Reading a mixed site: a nanobody against a bacterial plasmid stabilization system protein

The target is a plasmid stabilization system protein from bacteria, and the binder is a nanobody. The site is awkward because its chemistry changes over a short distance. Target strands present the aromatic F74 and F76 beside the acidic E67 and E78. A neighbouring loop, E50 to Y54, offers W51, Y54 and exposed backbone, while K9 and K79 add positive charge. A binder has to cover greasy surface without stranding charges or polar groups. The structures and outcomes here are all computed, not measured: each effect on binding is a prediction, scored from interfaces that a model builds. Whether any of these designs really binds is unknown.

Target sequence: MKWRIGYSKEADKFIQKHNIRIEVREEMKKFLIKMKGENVNIDLRKLSGEWKGYYRLRKGKLRIIFEVSKSERFLFVEKIDFRGDVYK

Starting nanobody sequence: QVQLVESGGGLVQAGGSLRLSCAASGYTFILREMGWYRQAPGKERELVAGIRILNGTTYYADSVKGRFTISRDNAKNTVYLQMNSLKPEDTAVYYCAAKVSKLSGPDYWGQGTQVTVSS

In the starting model, CDR1 residue R32 lies over target F74 and F76. In CDR2, R52 pairs with E67 and E78 and stacks against Y54, L54 covers E67, S69, F74 and F76, N55 reaches G53 and E67, and T57 meets K52. In CDR3, K102 and L103 engage the loop and the strand beside it. This design is the first baseline.

The first mutation is L54H, in CDR2. The binder's L54 packs against target E67, S69, F74 and F76. The L54H mutant should bind the target less tightly than the baseline, by prediction, so the baseline stays. The model gives no trustworthy placement for H54. A likely reason is that the more polar histidine suits the two phenylalanines less well than leucine does.

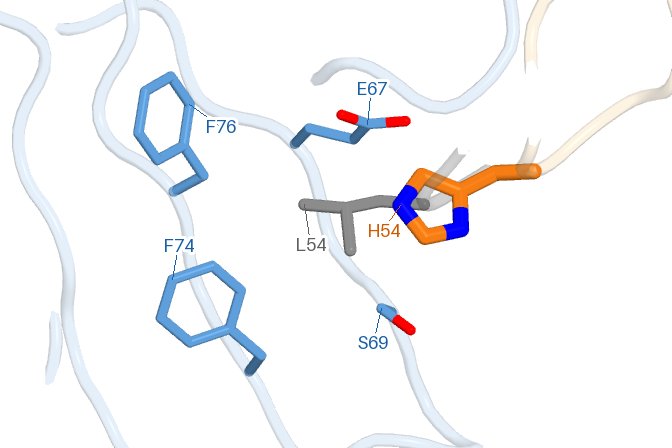
Close-up of L54H, with the old side chain in gray, the new one in orange and target residues E67, S69, F74 and F76 in blue. Throughout, dashed lines are the polar contacts of just the one model drawn; some don't hold up in repeat predictions, and the text doesn't count them.

The next mutant is N55S/K99S. The N55 side chain hydrogen-bonds to the backbone of target G53 and to E67, and also packs on G53; K99, in CDR3, has no steady contact. Following N55S/K99S, the target is predicted to be bound worse than by the baseline, which is kept. Neither serine is placed reliably. Serine is shorter than asparagine and may not span both partners, but the paired change leaves the share of each mutation open.

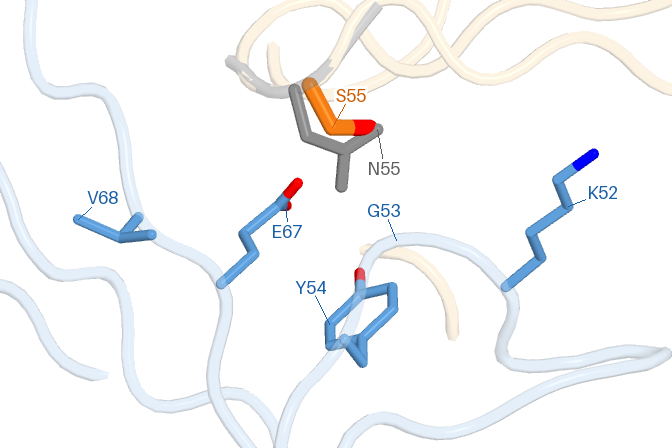
Close-up of N55S, with target residues K52, G53, Y54, E67 and V68.

Consider N55Y/K102M. N55 is the residue that holds G53 and E67. K102, in CDR3, hydrogen-bonds through its side chain to the backbone of target E50, packs on W51, Y54 and E78, and makes a backbone hydrogen bond to E78. Relative to the baseline, the predicted affinity is lowered by a large margin, and the baseline remains. Neither new side chain has a dependable pose. Methionine removes a positive charge from an acidic area, a plausible cost, though tyrosine may contribute as much.

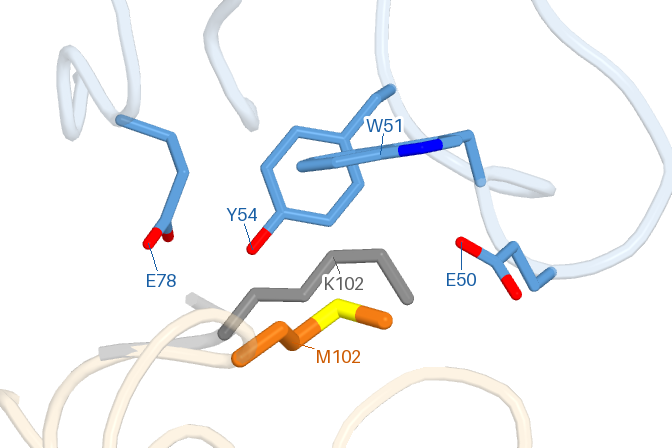
Close-up of K102M, with target residues E50, W51, Y54 and E78.

K102S tests the same lysine alone, with the same contacts to E50, W51, Y54 and E78 at stake. Introduced into this binder, K102S is predicted to be a severe setback for binding, and it is not carried forward. The model cannot place S102 with confidence. Serine is short and uncharged, so it probably cannot replace what the lysine side chain does.

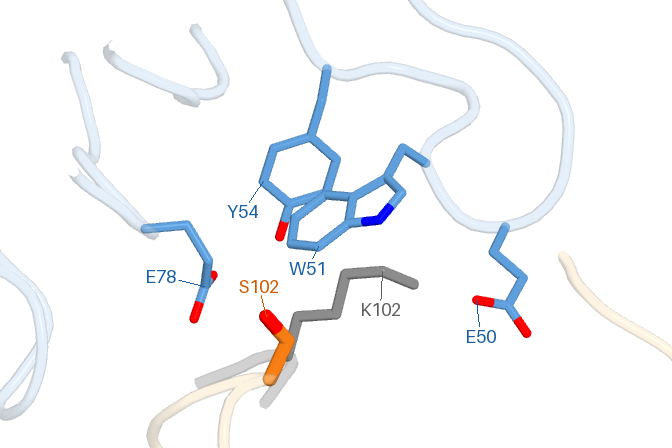
Close-up of K102S, laid onto the earlier design's pose, with target residues E50, W51, Y54 and E78.

L103D moves one residue along CDR3. The binder's L103 packs against target W51, E78 and K79. Applied to this binder, L103D is predicted to be strongly detrimental to binding the target, and the baseline is unchanged. D103 has no reliable position in the model. The simplest inference is that a negative charge is a poor replacement for a greasy side chain beside W51 and the like-charged E78.

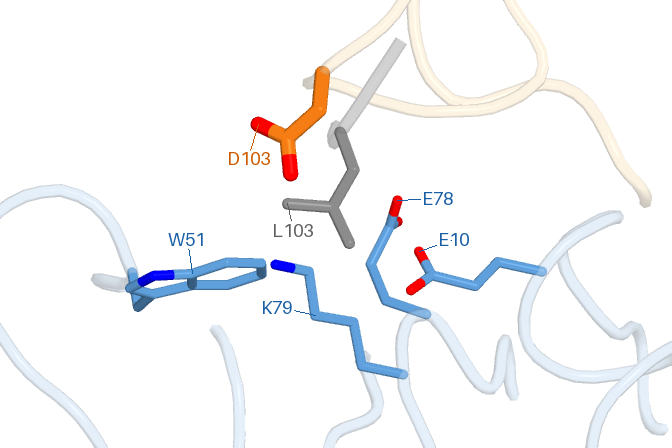
Close-up of L103D, with target residues E10, W51, E78 and K79.

The next mutant is T57V/D107A. In CDR2, the T57 side chain hydrogen-bonds to the backbone of target K52 and packs on that residue; D107, in CDR3, has no steady contact. The T57V/D107A mutant should bind the target more tightly than the baseline, by prediction, and becomes the new baseline. V57 still packs on K52 but gives up the hydrogen bond, and A107 touches nothing steadily. Elsewhere, L103 gains a backbone hydrogen bond to E78, while R52 loses its salt bridge with E78. These mixed changes do not explain the gain, nor do they show which mutation matters.

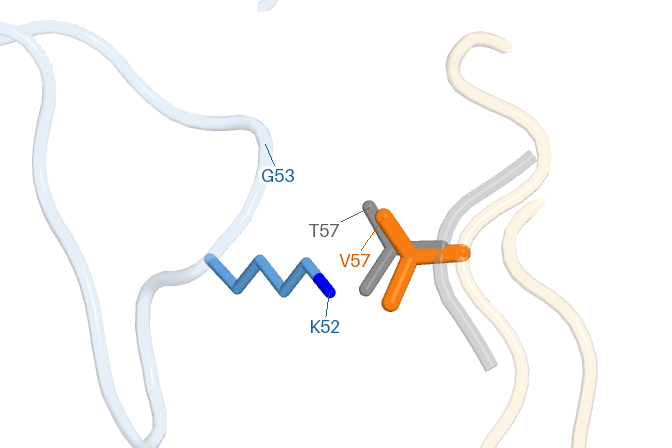
Close-up of T57V, with target residues K52 and G53.

On the new baseline, L54I reshapes the leucine that covers E67, S69, F74 and F76. Following L54I, the target is expected to be bound worse than by the baseline, which stands. I54 keeps E67 and S69 but loses both phenylalanines, and N55 loses all its contacts with G53 and E67. There are gains too: F29 packs on target R4 and E72, and R32 forms a salt bridge with E67. Isoleucine is as greasy as leucine, so the difference probably lies in its branched shape.

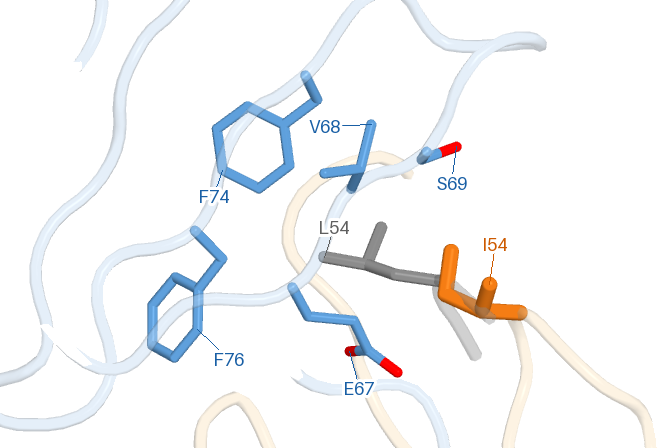
Close-up of L54I, with target residues E67, V68, S69, F74 and F76.

Consider N55R, which replaces the side chain bound to G53 and E67 with a long, positively charged one. Relative to the baseline, the affinity of this mutant for the target is predicted to be much lower, and the baseline holds. R55 cannot be placed with confidence. Opposite charge might seem attractive near E67, but arginine is much bulkier than asparagine, and size is the likelier problem.

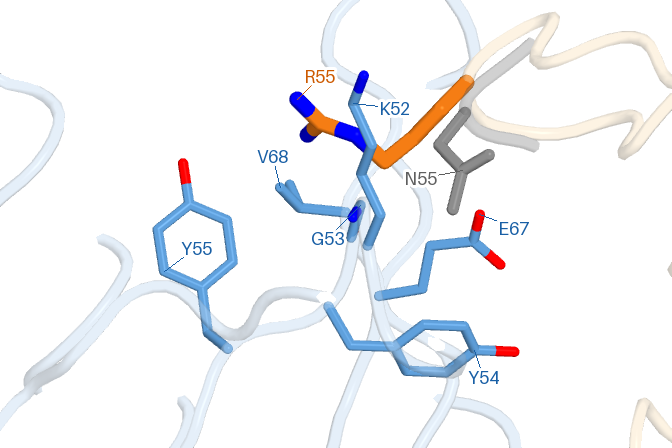
Close-up of N55R, with target residues K52, G53, Y54, Y55, E67 and V68.

V57G/L103V trims two contacts at once. V57 packs on target K52; L103 packs on W51, E78 and K79 and now also has its backbone hydrogen bond to E78. Introduced into this binder, V57G/L103V is predicted to be a major setback for binding, and the baseline stays. G57 makes no steady contact. V103 keeps W51 and the backbone bond but no longer packs on E78 or K79. Both replacements are smaller, so lost coverage is a reasonable explanation, with the blame undivided.

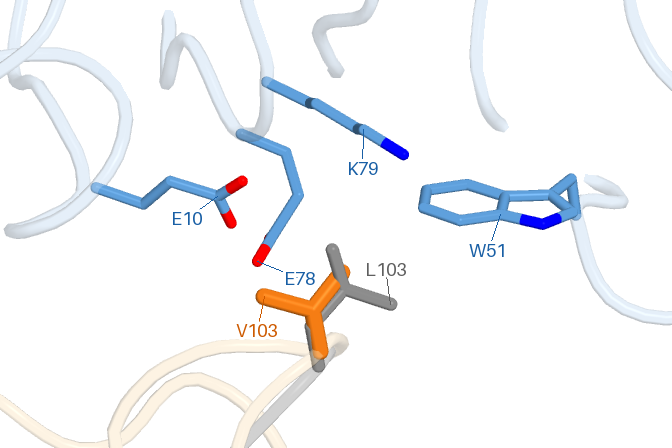
Close-up of L103V, with target residues E10, W51, E78 and K79.

L54F puts an aromatic ring where the leucine meets E67, S69, F74 and F76. Applied to this binder, L54F is predicted to be highly detrimental to binding the target, and it is dropped. F54 retains E67, S69 and F74 and adds V68, but loses F76, and N55 again loses G53 and E67. The larger ring may fit its own pocket tolerably while disturbing its neighbour.

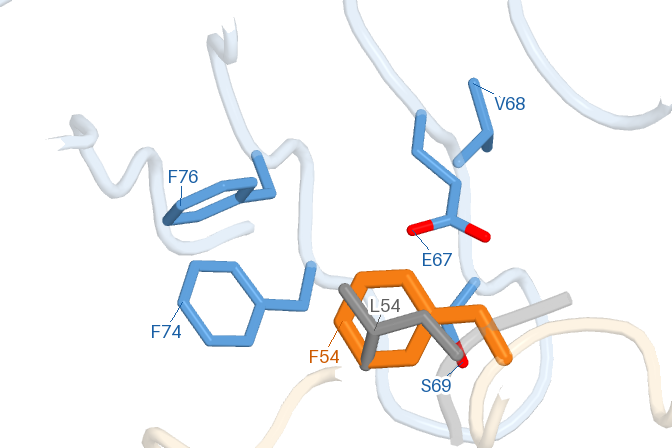
Close-up of L54F, with target residues E67, V68, S69, F74 and F76.

K102L returns to the lysine that joins the E50 backbone, W51, Y54 and E78. The K102L mutant should bind the target far less tightly than the baseline, by prediction, so the baseline is retained. L102 has no convincing pose. Leucine could in principle suit W51 and Y54, but it carries no charge to set against E78 and cannot form the side-chain hydrogen bond to E50.

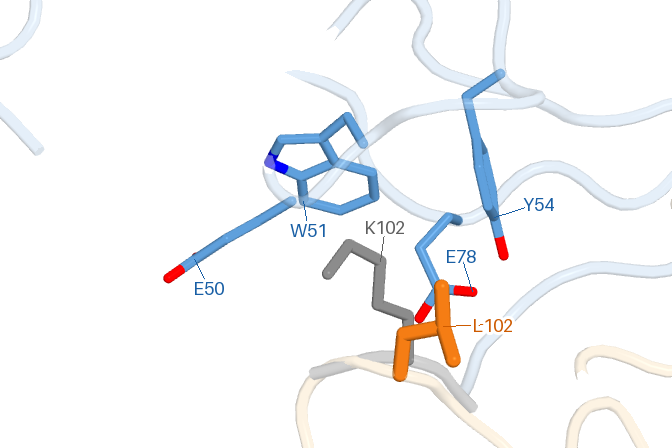
Close-up of K102L, with target residues E50, W51, Y54 and E78.

L103N exchanges the greasy contact with W51, E78 and K79 for a polar amide. Following L103N, the target is predicted to be bound much worse than by the baseline, which remains in place. N103 only grazes target E10, W51 and E78, and its backbone bond to E78 is gone. K102 gains packing and a salt bridge with E50, yet the prediction is still poor. The polar side chain probably gives up too much of the greasy packing.

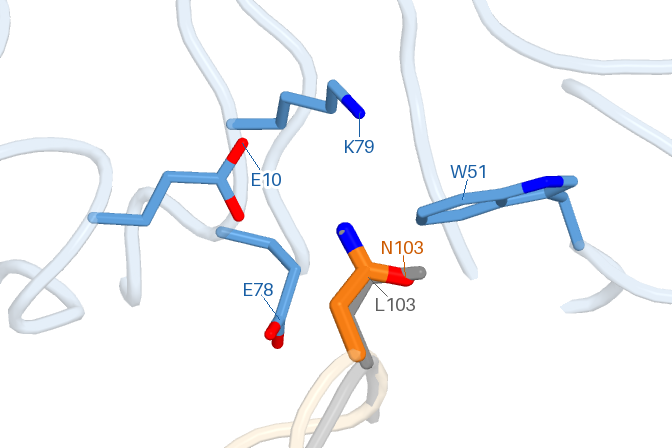
Close-up of L103N, with target residues E10, W51, E78 and K79.

Consider K102R, which keeps the positive charge at the position contacting E50, W51, Y54 and E78. Relative to the baseline, the modelled affinity is sharply lowered, and the mutation is not kept. R102 reproduces every listed contact of the lysine; the one recorded loss is the backbone hydrogen bond from L103 to E78. That seems a thin explanation for so large a drop. Arginine's bulkier head may strain the fit, but the contacts do not prove it.

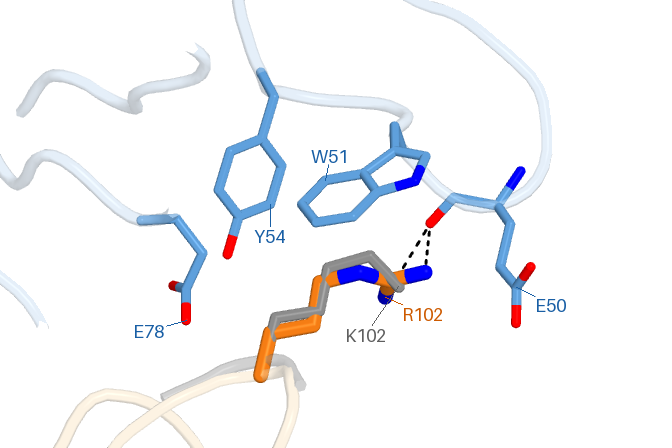
Close-up of K102R, with target residues E50, W51, Y54 and E78.

K102T/L103V changes both CDR3 neighbours, the lysine on E50, W51, Y54 and E78 and the leucine on W51, E78 and K79. Introduced into this binder, K102T/L103V is predicted to be a serious setback for binding, and the baseline survives. T102 hydrogen-bonds to Y54 and E78 and keeps its backbone bond, but loses E50 and W51. V103 loses K79, L54 loses F76, and N55 no longer packs on G53. Smaller side chains may leave the surface less well covered; the two effects cannot be separated.

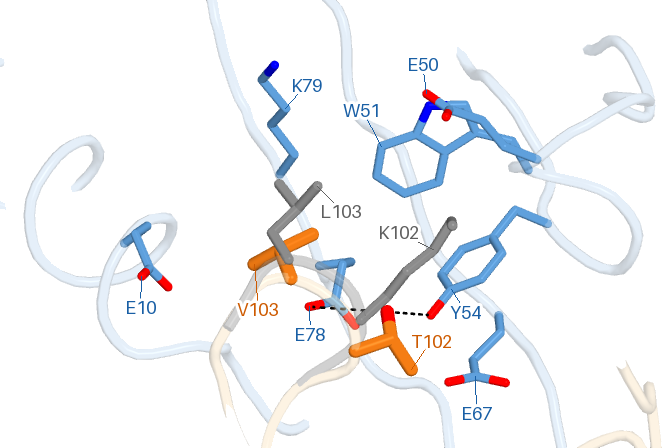
Close-up of K102T/L103V, with target residues E10, E50, W51, Y54, E67, E78 and K79.

K102F offers a ring to W51 and Y54 in place of the lysine, whose side chain also reaches the E50 backbone and E78. Applied to this binder, K102F is predicted to be severely detrimental to binding the target, so the baseline does not move. F102 is not placed reliably. Aromatic character apparently does not compensate for losing the lysine's charge and hydrogen bond.

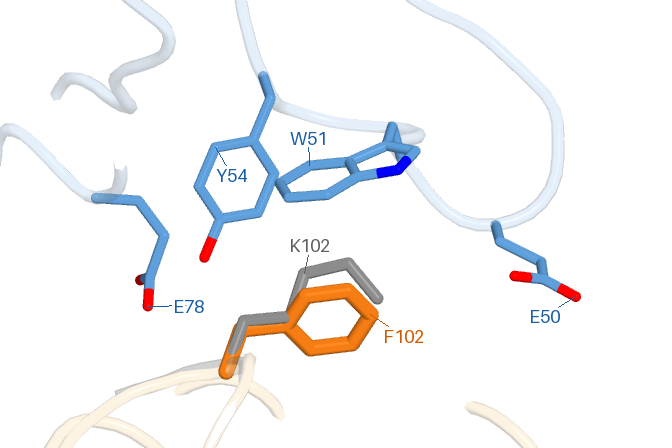
Close-up of K102F, with target residues E50, W51, Y54 and E78.

R32Y turns to CDR1, where R32 packs on target F74 and F76. The R32Y mutant should bind the target far less tightly than the baseline, by prediction, and the baseline is kept. The model has no confident position for Y32. Tyrosine could plausibly stack on phenylalanine, so the drop may reflect the loss of a long, positively charged side chain near acidic E67, though the contacts do not settle this.

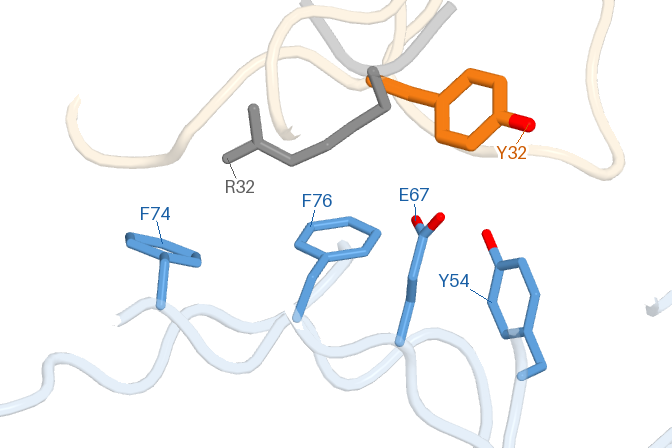
Close-up of R32Y, with target residues Y54, E67, F74 and F76.

V100E is in CDR3, where V100 makes only a slight contact with target F76. Following V100E, the target is predicted to be bound better than by the baseline, and the mutant takes over as the new baseline. E100 forms a salt bridge with target K9. Pairing opposite charges where the valine did little is the natural explanation.

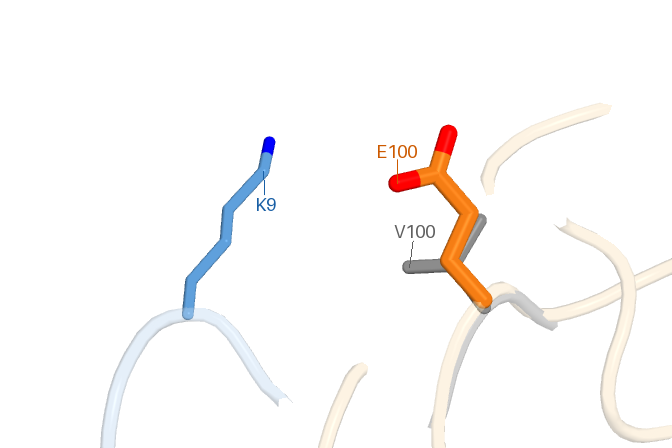
Close-up of V100E, with target residue K9.

Consider E33Q/G105P, in CDR1 and CDR3. Neither E33 nor G105 has a steady contact with the target. Relative to the baseline, the predicted affinity is neither raised nor lowered to any clear extent, and the baseline is left as it is. Q33 and P105 make no steady contact either, which is consistent with the flat result.

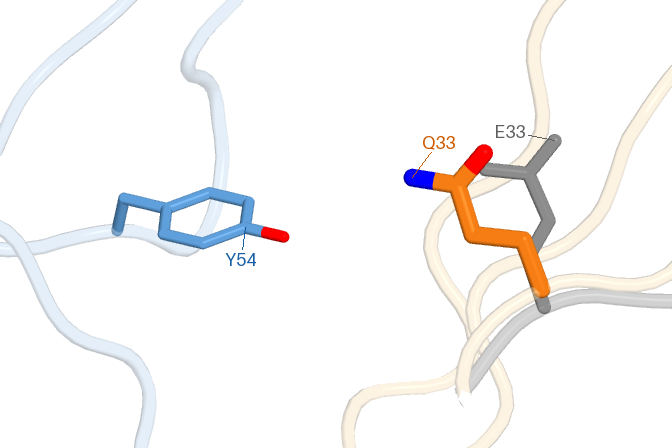
Close-up of E33Q, with target residue Y54.

The best design overall is therefore the start carrying T57V, D107A and V100E. It is predicted to bind far better than the start, with moderate confidence in its modelled interface. S101 now packs on F76 and hydrogen-bonds to E78, while R52 is left with only its packing on Y54.

Final nanobody sequence: QVQLVESGGGLVQAGGSLRLSCAASGYTFILREMGWYRQAPGKERELVAGIRILNGVTYYADSVKGRFTISRDNAKNTVYLQMNSLKPEDTAVYYCAAKESKLSGPAYWGQGTQVTVSS

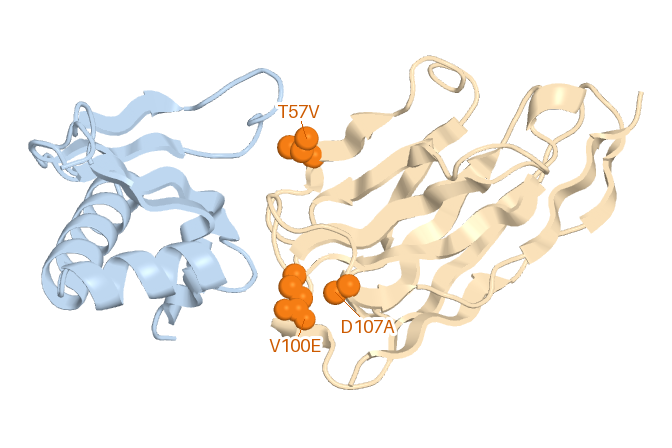
The whole final complex, with the target in pale blue, the binder in pale orange and the side chains that differ from the start as orange spheres.

The predictions favor a binder that keeps lysine at 102, beside E50, W51, Y54 and E78. Every replacement tried there fares far worse, whether greasy, small, aromatic or even arginine, although two of those tests include a second mutation. Position 103 wants a greasy side chain of leucine's size against W51, E78 and K79: aspartate and asparagine each fail alone, and valine appears only in poor pairs. Position 54 also favors leucine, over E67, S69, F74 and F76; histidine, isoleucine and phenylalanine all lose ground, the last most heavily. Position 55 favors a compact asparagine that can reach G53 and E67. Arginine there is clearly unfavorable, while serine and tyrosine are less certain because each came with another change. At position 32, arginine is preferred to tyrosine, the only alternative tried.

Gains come from the edges. An acid at position 100 can meet K9, and valine at 57 is acceptable against K52, at least alongside alanine at 107. R52 and S101 were never varied, so their importance remains open. The predictions advise against disturbing the 102 and 103 pair, putting negative charge next to E78, or enlarging position 54 or 55. They point instead to weakly engaged positions near an unpaired target charge as the better places to look for improvement.